Q: The target is 5-carboxymethyl-2-hydroxymuconate isomerase from Rhodobacterales.

Target sequence: MPHADLKYSPDLSFDPQAMFTAIEQTILAHDSGSGDCKCRSYPAEASNHTHLLIEISMLTKPHRDEAFTRTLRDAIAAAVKHHLTQSCYISLAITYSDAMYLTDRHDVG

Starting nanobody: QVQLQESGGGLVQAGGSLRLSCAASGSVSSSAIVTWYRQAPGKQREWVATMFSNGMPVYASSVEGRFTLSRDNAKNTVYLQMNSLKPEDTAVYYCNLLQGRKNYWGQGTQVTVSS

Folding the sequences together gives this model.
């Protein structure tokens, strides 16, 4: 159950849906057993510098080791840059959930 | 029910060019995601490039500007054009096709770049 949070300076403009698709497809290309990636974007109320911070959280799994994570990080960063038309700082973090993390589906029926 | 065959590898001098092919047969979607990896002896497999479902190519920094992806949907084939080859590019190159949350792998094609 990956999540991606895109936090950015208000002077930065991009198509959020295209960005979300690129992130999800990159994760699936490197880990086809991954669940759907839930993505959100957060324009800052106030900020300095022109920047995008991407925080991705994923479940801990044995195959998601350092080499896997380094490859995925670099692939997501490359994909994201194709959707940015302005010069900006980019920071990307991938973190892994521990055993206390709950994932569930709530159905209203 | 997808089978992949890489081809186009060989021996080439540094600075030379090769074009690799990843030909897919079977039930292949035009929106499948194709990724090239490479692996040198004694090293971990390294990501090279990905062609996304919308046709957008993305490259690892070590090959950007030198390698180019293209797709021929009529032939179900993705090409990796490799220019300005360096000895560091020597590896077995594998293509991976992601479709319907399944990965399909080829057997690989050897690229050897001599100085």

A: All structures and binding outcomes here are computational estimates, and none has been measured.

Q: Numbering each chain sequentially, the first mutant makes N54S, L98Y and K102Q in the nanobody. L98, in CDR3, rests against target L28; the other two have no stable contact. How does it fare?

A: It ranks far lower, with no reliable binding pose, so the start remains the running best. Tyrosine may crowd the site, but the three effects cannot be separated.

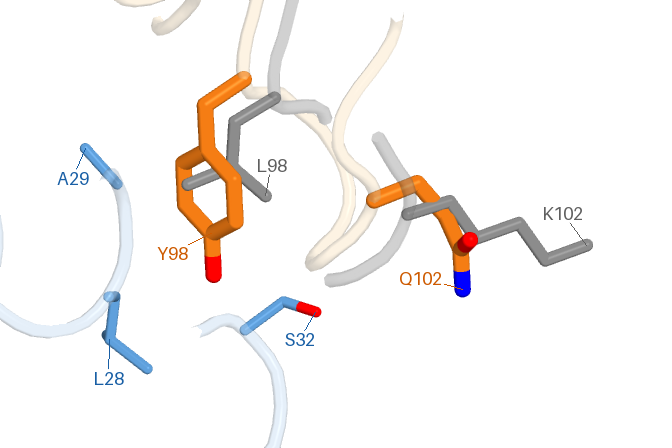
L98Y and K102Q near target L28, A29 and S32, with old side chains gray, new ones orange and target residues blue. Throughout, dashed lines are the polar contacts of just the one model drawn; the description keeps to bonds found in a majority of the models.

Q: What about I33P, P57N and Y59L? I33, in CDR1, meets target Q25. In CDR2, P57's backbone hydrogen-bonds to target H82, and Y59 grazes target A78.

A: The set is predicted to be very harmful, leaving no clear pose. Proline at 33 removes a backbone hydrogen-bond donor and might distort CDR1.

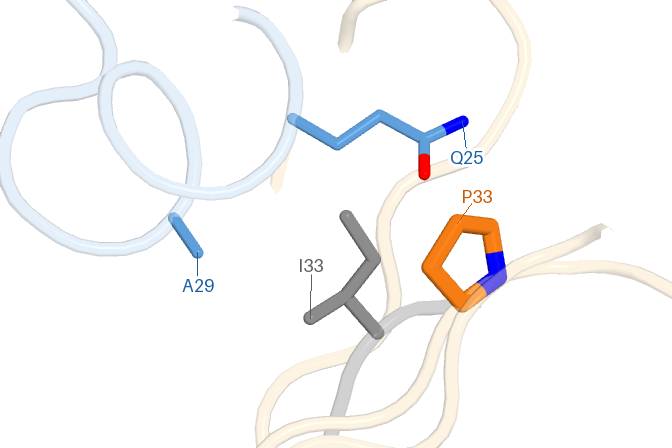
I33P beside target Q25 and A29.

Q: And M56Y, P57V and R101L? M56 and P57 contact target H82. R101 touches target L28, hydrogen-bonds to the backbone of target S34 and forms a salt bridge with target D36.

A: This ranks lower, and its placement is uncertain. Leucine cannot make arginine's polar bonds, which may contribute.

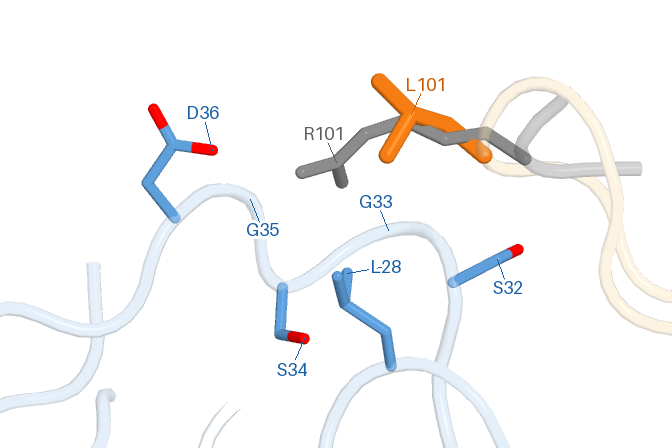
R101L near target L28 and S32 through D36.

Q: Suppose I33P comes with N103D. I33 lies against target Q25, and N103, in CDR3, hydrogen-bonds to target S32.

A: The pair ranks much lower, without a dependable pose. Proline is again a suspect, though aspartate also brings a charge that is costly to bury.

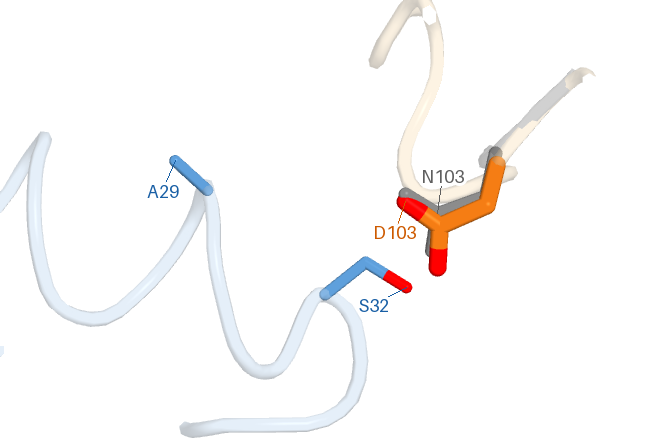
N103D near target A29 and S32, laid onto the earlier design's pose.

Q: How do G100N, K102Q and N103G do? Of these CDR3 residues, only N103 has a steady contact, its bond to target S32.

A: They are predicted to be helpful, and this mutant becomes the running best. N100 makes no lasting contact, Q102 and G103 brush target S32, and framework Y37 gains a hydrogen bond to target H30. A more flexible loop may let the framework settle closer, but no single mutation can take the credit.

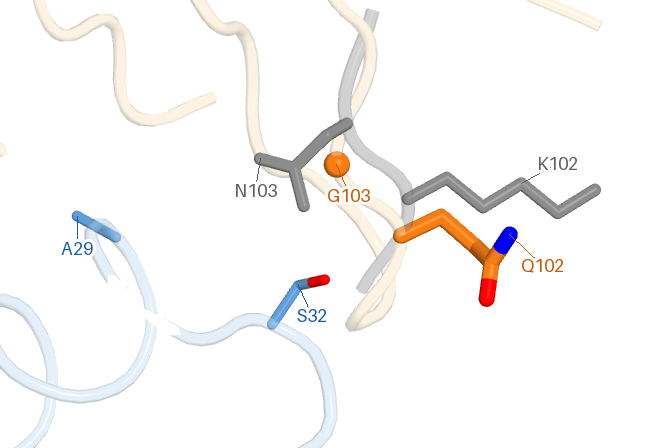
N103G and K102Q beside target A29 and S32.

Q: From there, what of T35P and R101S? Binder T35 skims target A29 and H30, while R101 bonds to target S34 and D36 and lies against target G35.

A: The mutant ranks far lower and has no convincing pose. Serine is too short to replace the salt bridge, and proline could disrupt the strand at 35.

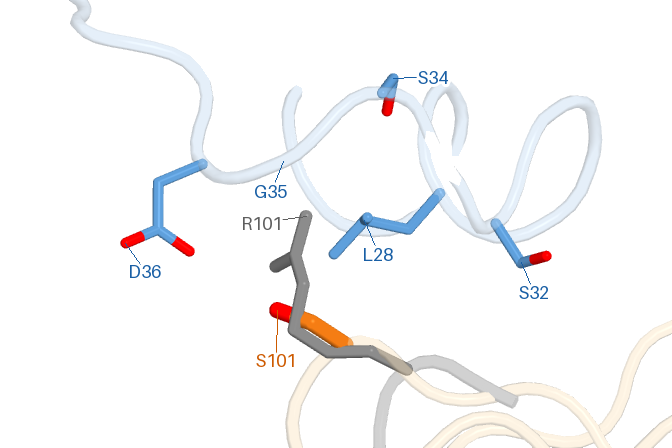
R101S near target L28, S32, S34, G35 and D36.

Q: How about I33D and V58L? I33 touches target Q25, and V58, in CDR2, sits against target A78 and A79.

A: The predicted harm is large, and no pose is trustworthy. Aspartate puts charge into a nonpolar contact, while leucine may fit the helix surface less snugly than valine.

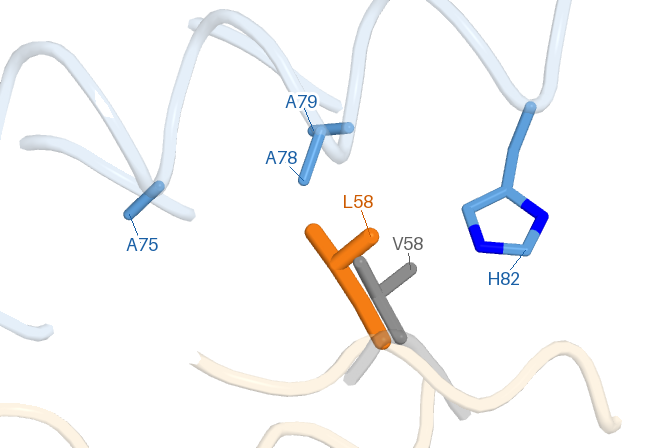
V58L beside target A75, A78, A79 and H82.

Q: Take I33T, F52D and M56Q. I33 meets target Q25; F52, in CDR2, covers target A22, Q25, T26 and A79; M56 lies along target H82 and H83.

A: It ranks much lower, with no settled pose. Three hydrophobic side chains turn polar together, probably weakening the packing against the target's helices.

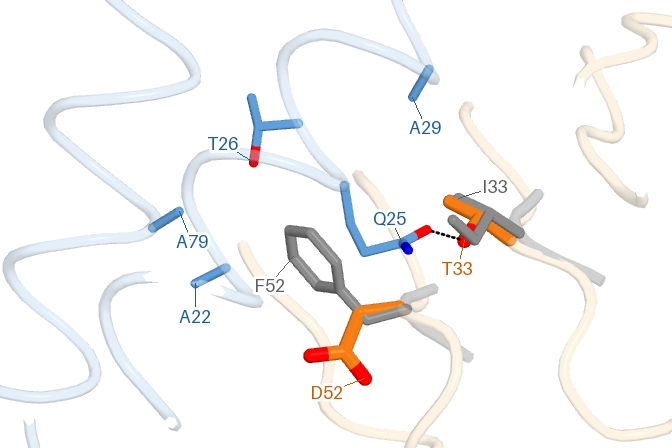
F52D and I33T near target A22, Q25, T26, A29 and A79.

Q: What happens with V58T and L98F? V58 contacts target A78 and A79, and L98 contacts target L28 and S32.

A: The pair is predicted to be harmful. F98 keeps both partners, but T58 holds only target A79, and R101 loses its bond to target S34. Threonine has valine's shape, yet its hydroxyl may suit these alanines poorly.

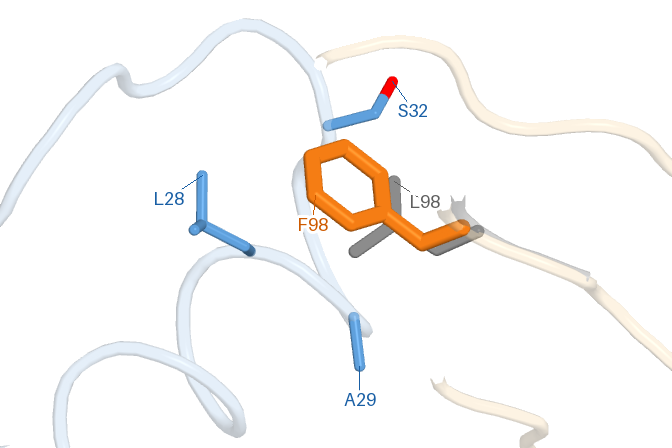
L98F beside target L28, A29 and S32.

Q: And N54D with G103T? N54, in CDR2, has no stable partner, and G103 only grazes target S32.

A: This ranks lower. D54 stays out of contact and T103 presses against target S32, while binder S53 loses its backbone hydrogen bond to target Q25. The added contact may shift the nanobody, or the new charge may disturb CDR2.

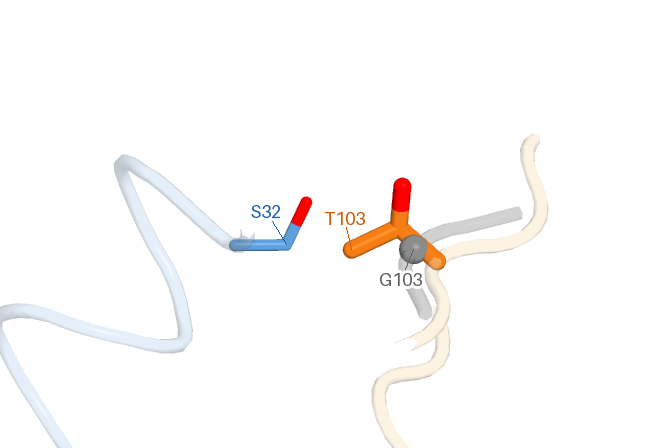
G103T beside target S32.

Q: What if L98F is paired with G103S? L98 rests on target L28 and S32, and G103 brushes that serine.

A: It also ranks lower. Both positions keep their contacts, but S53 again loses its backbone bond to target Q25. That loss has now accompanied two replacements of G103, hinting that glycine helps the fit.

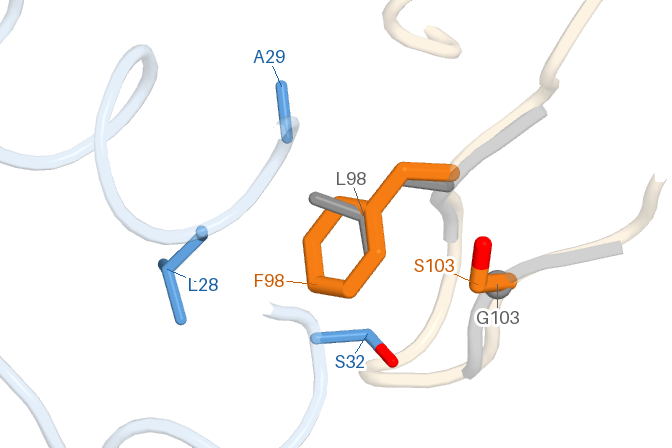
L98F and G103S near target L28, A29 and S32.

Q: Consider T35R and T50H. T35 lightly touches target A29 and H30, and T50, in CDR2, just reaches target H30.

A: They are predicted to be very harmful, with no credible pose. There may be too little room here for larger side chains.

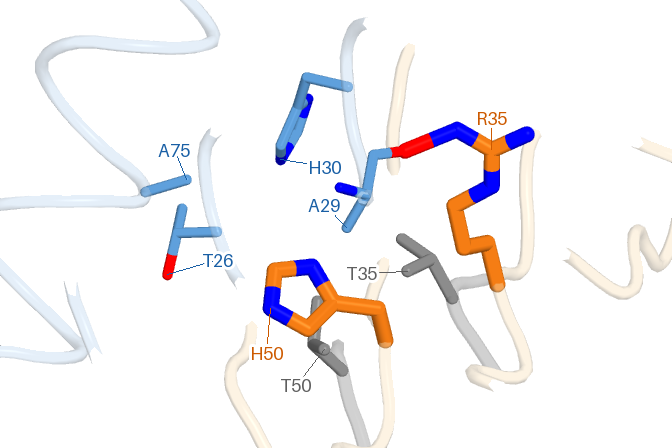
T35R and T50H near target T26, A29, H30 and A75.

Q: How do S53D, V58W and G103D fare? S53 hydrogen-bonds to target Q25 through backbone and side chain, V58 meets target A78 and A79, and G103 skims target S32.

A: The mutant ranks far lower, its pose unresolved. Tryptophan could be too bulky against the helix, and either aspartate could upset a polar contact.

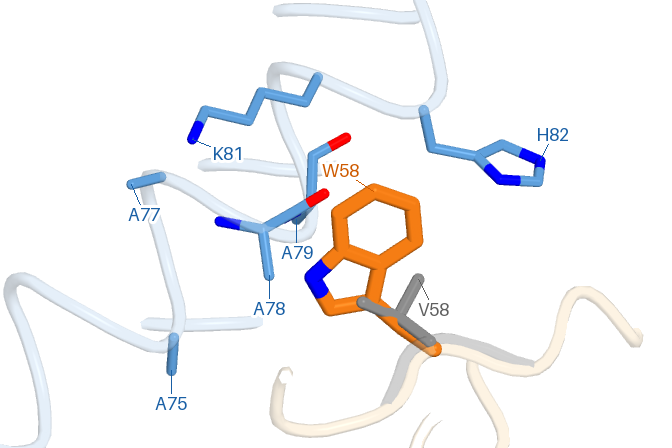
V58W near target A75, A77, A78, A79, K81 and H82, laid onto the earlier design's pose.

Q: What about P57M and L98Y? P57 now only grazes target H82, and L98 lies against target L28 and S32.

A: This ranks higher and becomes the running best. M57 has no steady contact, and Y98 keeps leucine's partners. In the framework, Y37 gains packing with target T71, Q44 reaches target A67, and R45 forms a backbone hydrogen bond to target T71. Meanwhile F52 loses target T26, and R101 its bond to target S34.

The nanobody seems to shift toward a broader framework contact, through either mutation or both. L98Y also appears in the first mutant, so its effect may depend on the surrounding sequence.

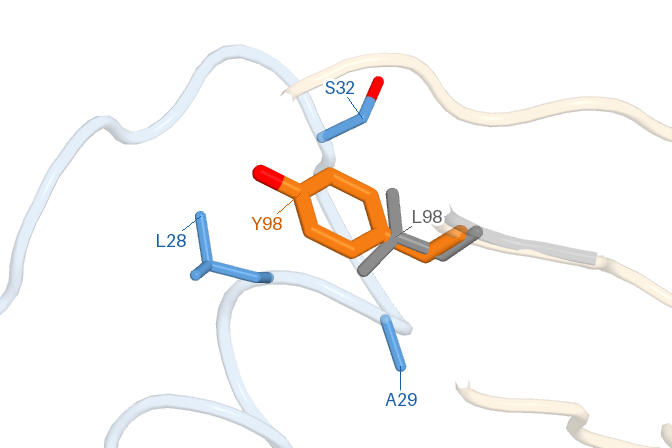
L98Y beside target L28, A29 and S32.

Q: On that design, what do F52T and Q102Y do? F52 covers target A22, Q25 and A79, and Q102 brushes target S32.

A: They rank much lower, with no reliable pose. Threonine probably cannot span two helices as the ring does, though tyrosine at 102 may also interfere.

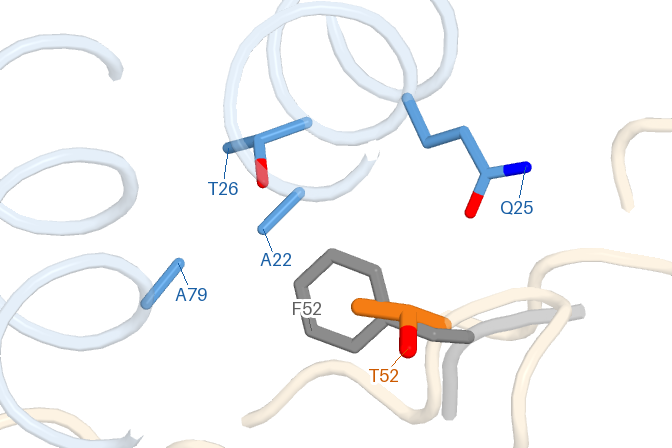
F52T near target A22, Q25, T26 and A79.

Q: And T35W, Y98Q and Q102S? T35 skims target A29 and H30, Y98 rests on target L28 and S32, and Q102 lightly touches that serine.

A: The predicted harm is large, and no clear pose emerges. Tryptophan may overfill the space at 35, while glutamine offers target L28 less nonpolar surface.

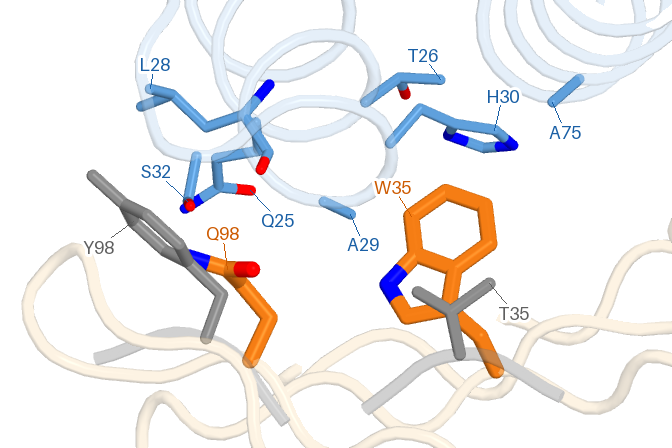
T35W and Y98Q near target Q25, T26, L28, A29, H30, S32 and A75.

Q: How about M56L, V58N and G103H? M56 contacts target H82 and H83, V58 contacts target A78, A79 and H82, and G103 grazes target S32.

A: This ranks far lower and cannot be placed with confidence. Asparagine makes a hydrophobic contact polar, and histidine adds bulk at 103; either could contribute, as could the branched leucine.

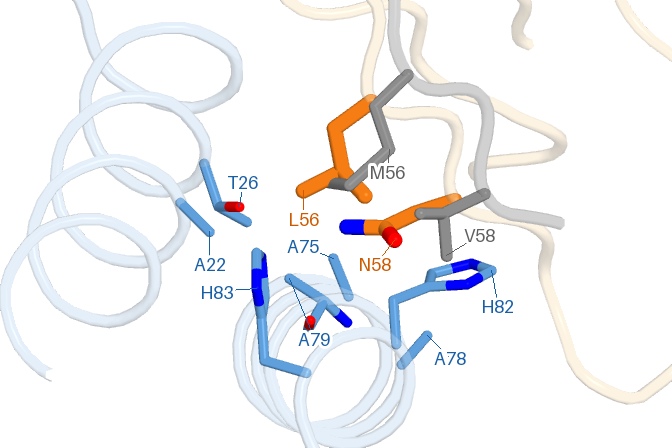
V58N and M56L near target A22, T26, A75, A78, A79, H82 and H83.

Q: What of Y98F, N100D and Q102K? Y98 meets target L28 and S32, N100 has no lasting partner, and Q102 brushes target S32.

A: The set is predicted to be harmful. The three positions contact the target as before, but Y37 loses its packing with target T71. The local contacts do not explain this; the missing hydroxyl or the new charges might be responsible.

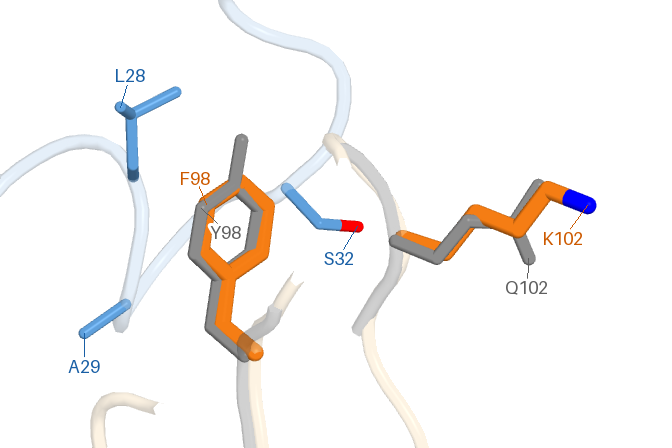
Y98F and Q102K beside target L28, A29 and S32.

Q: Which design is best overall?

A: The one carrying P57M, L98Y, G100N, K102Q and N103G. It ranks far higher than the start, and its predicted interface is moderately confident.

Its sequence: QVQLQESGGGLVQAGGSLRLSCAASGSVSSSAIVTWYRQAPGKQREWVATMFSNGMMVYASSVEGRFTLSRDNAKNTVYLQMNSLKPEDTAVYYCNLYQNRQGYWGQGTQVTVSS

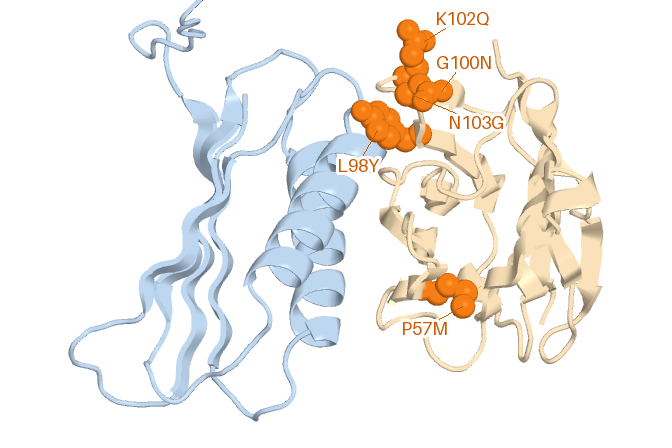
The final complex, with the target pale blue, the binder pale orange and side chains that differ from the start as orange spheres.

Q: So what does this target want from a binder?

A: The predictions favor hydrophobic side chains against its helices: I33 on target Q25, aromatic F52 across target A22, Q25 and A79, M56 along target H82 and H83, and compact V58 on target A78, A79 and H82. Small, polar S53 adds hydrogen bonds to target Q25. In CDR3, they favor tyrosine at 98, against target L28 and S32, together with glycine at 103.

The framework, never mutated here, carries much of the modelled interface. Y37 engages target H30 and T71, Q44 meets target A67 and hydrogen-bonds to target R70, R45's backbone bonds to target T71, and W47 covers target H30, D74, A75 and A78.

The predictions disfavor proline at 33 or 35, bulk at 35 or 50, polar replacements at 33, 52 or 58, larger residues at 58, and side chains at 103. Both mutants replacing R101 rank lower too, although it is not among the final design's main contacts. Every mutant combines mutations, so these preferences are inferences from groups of changes.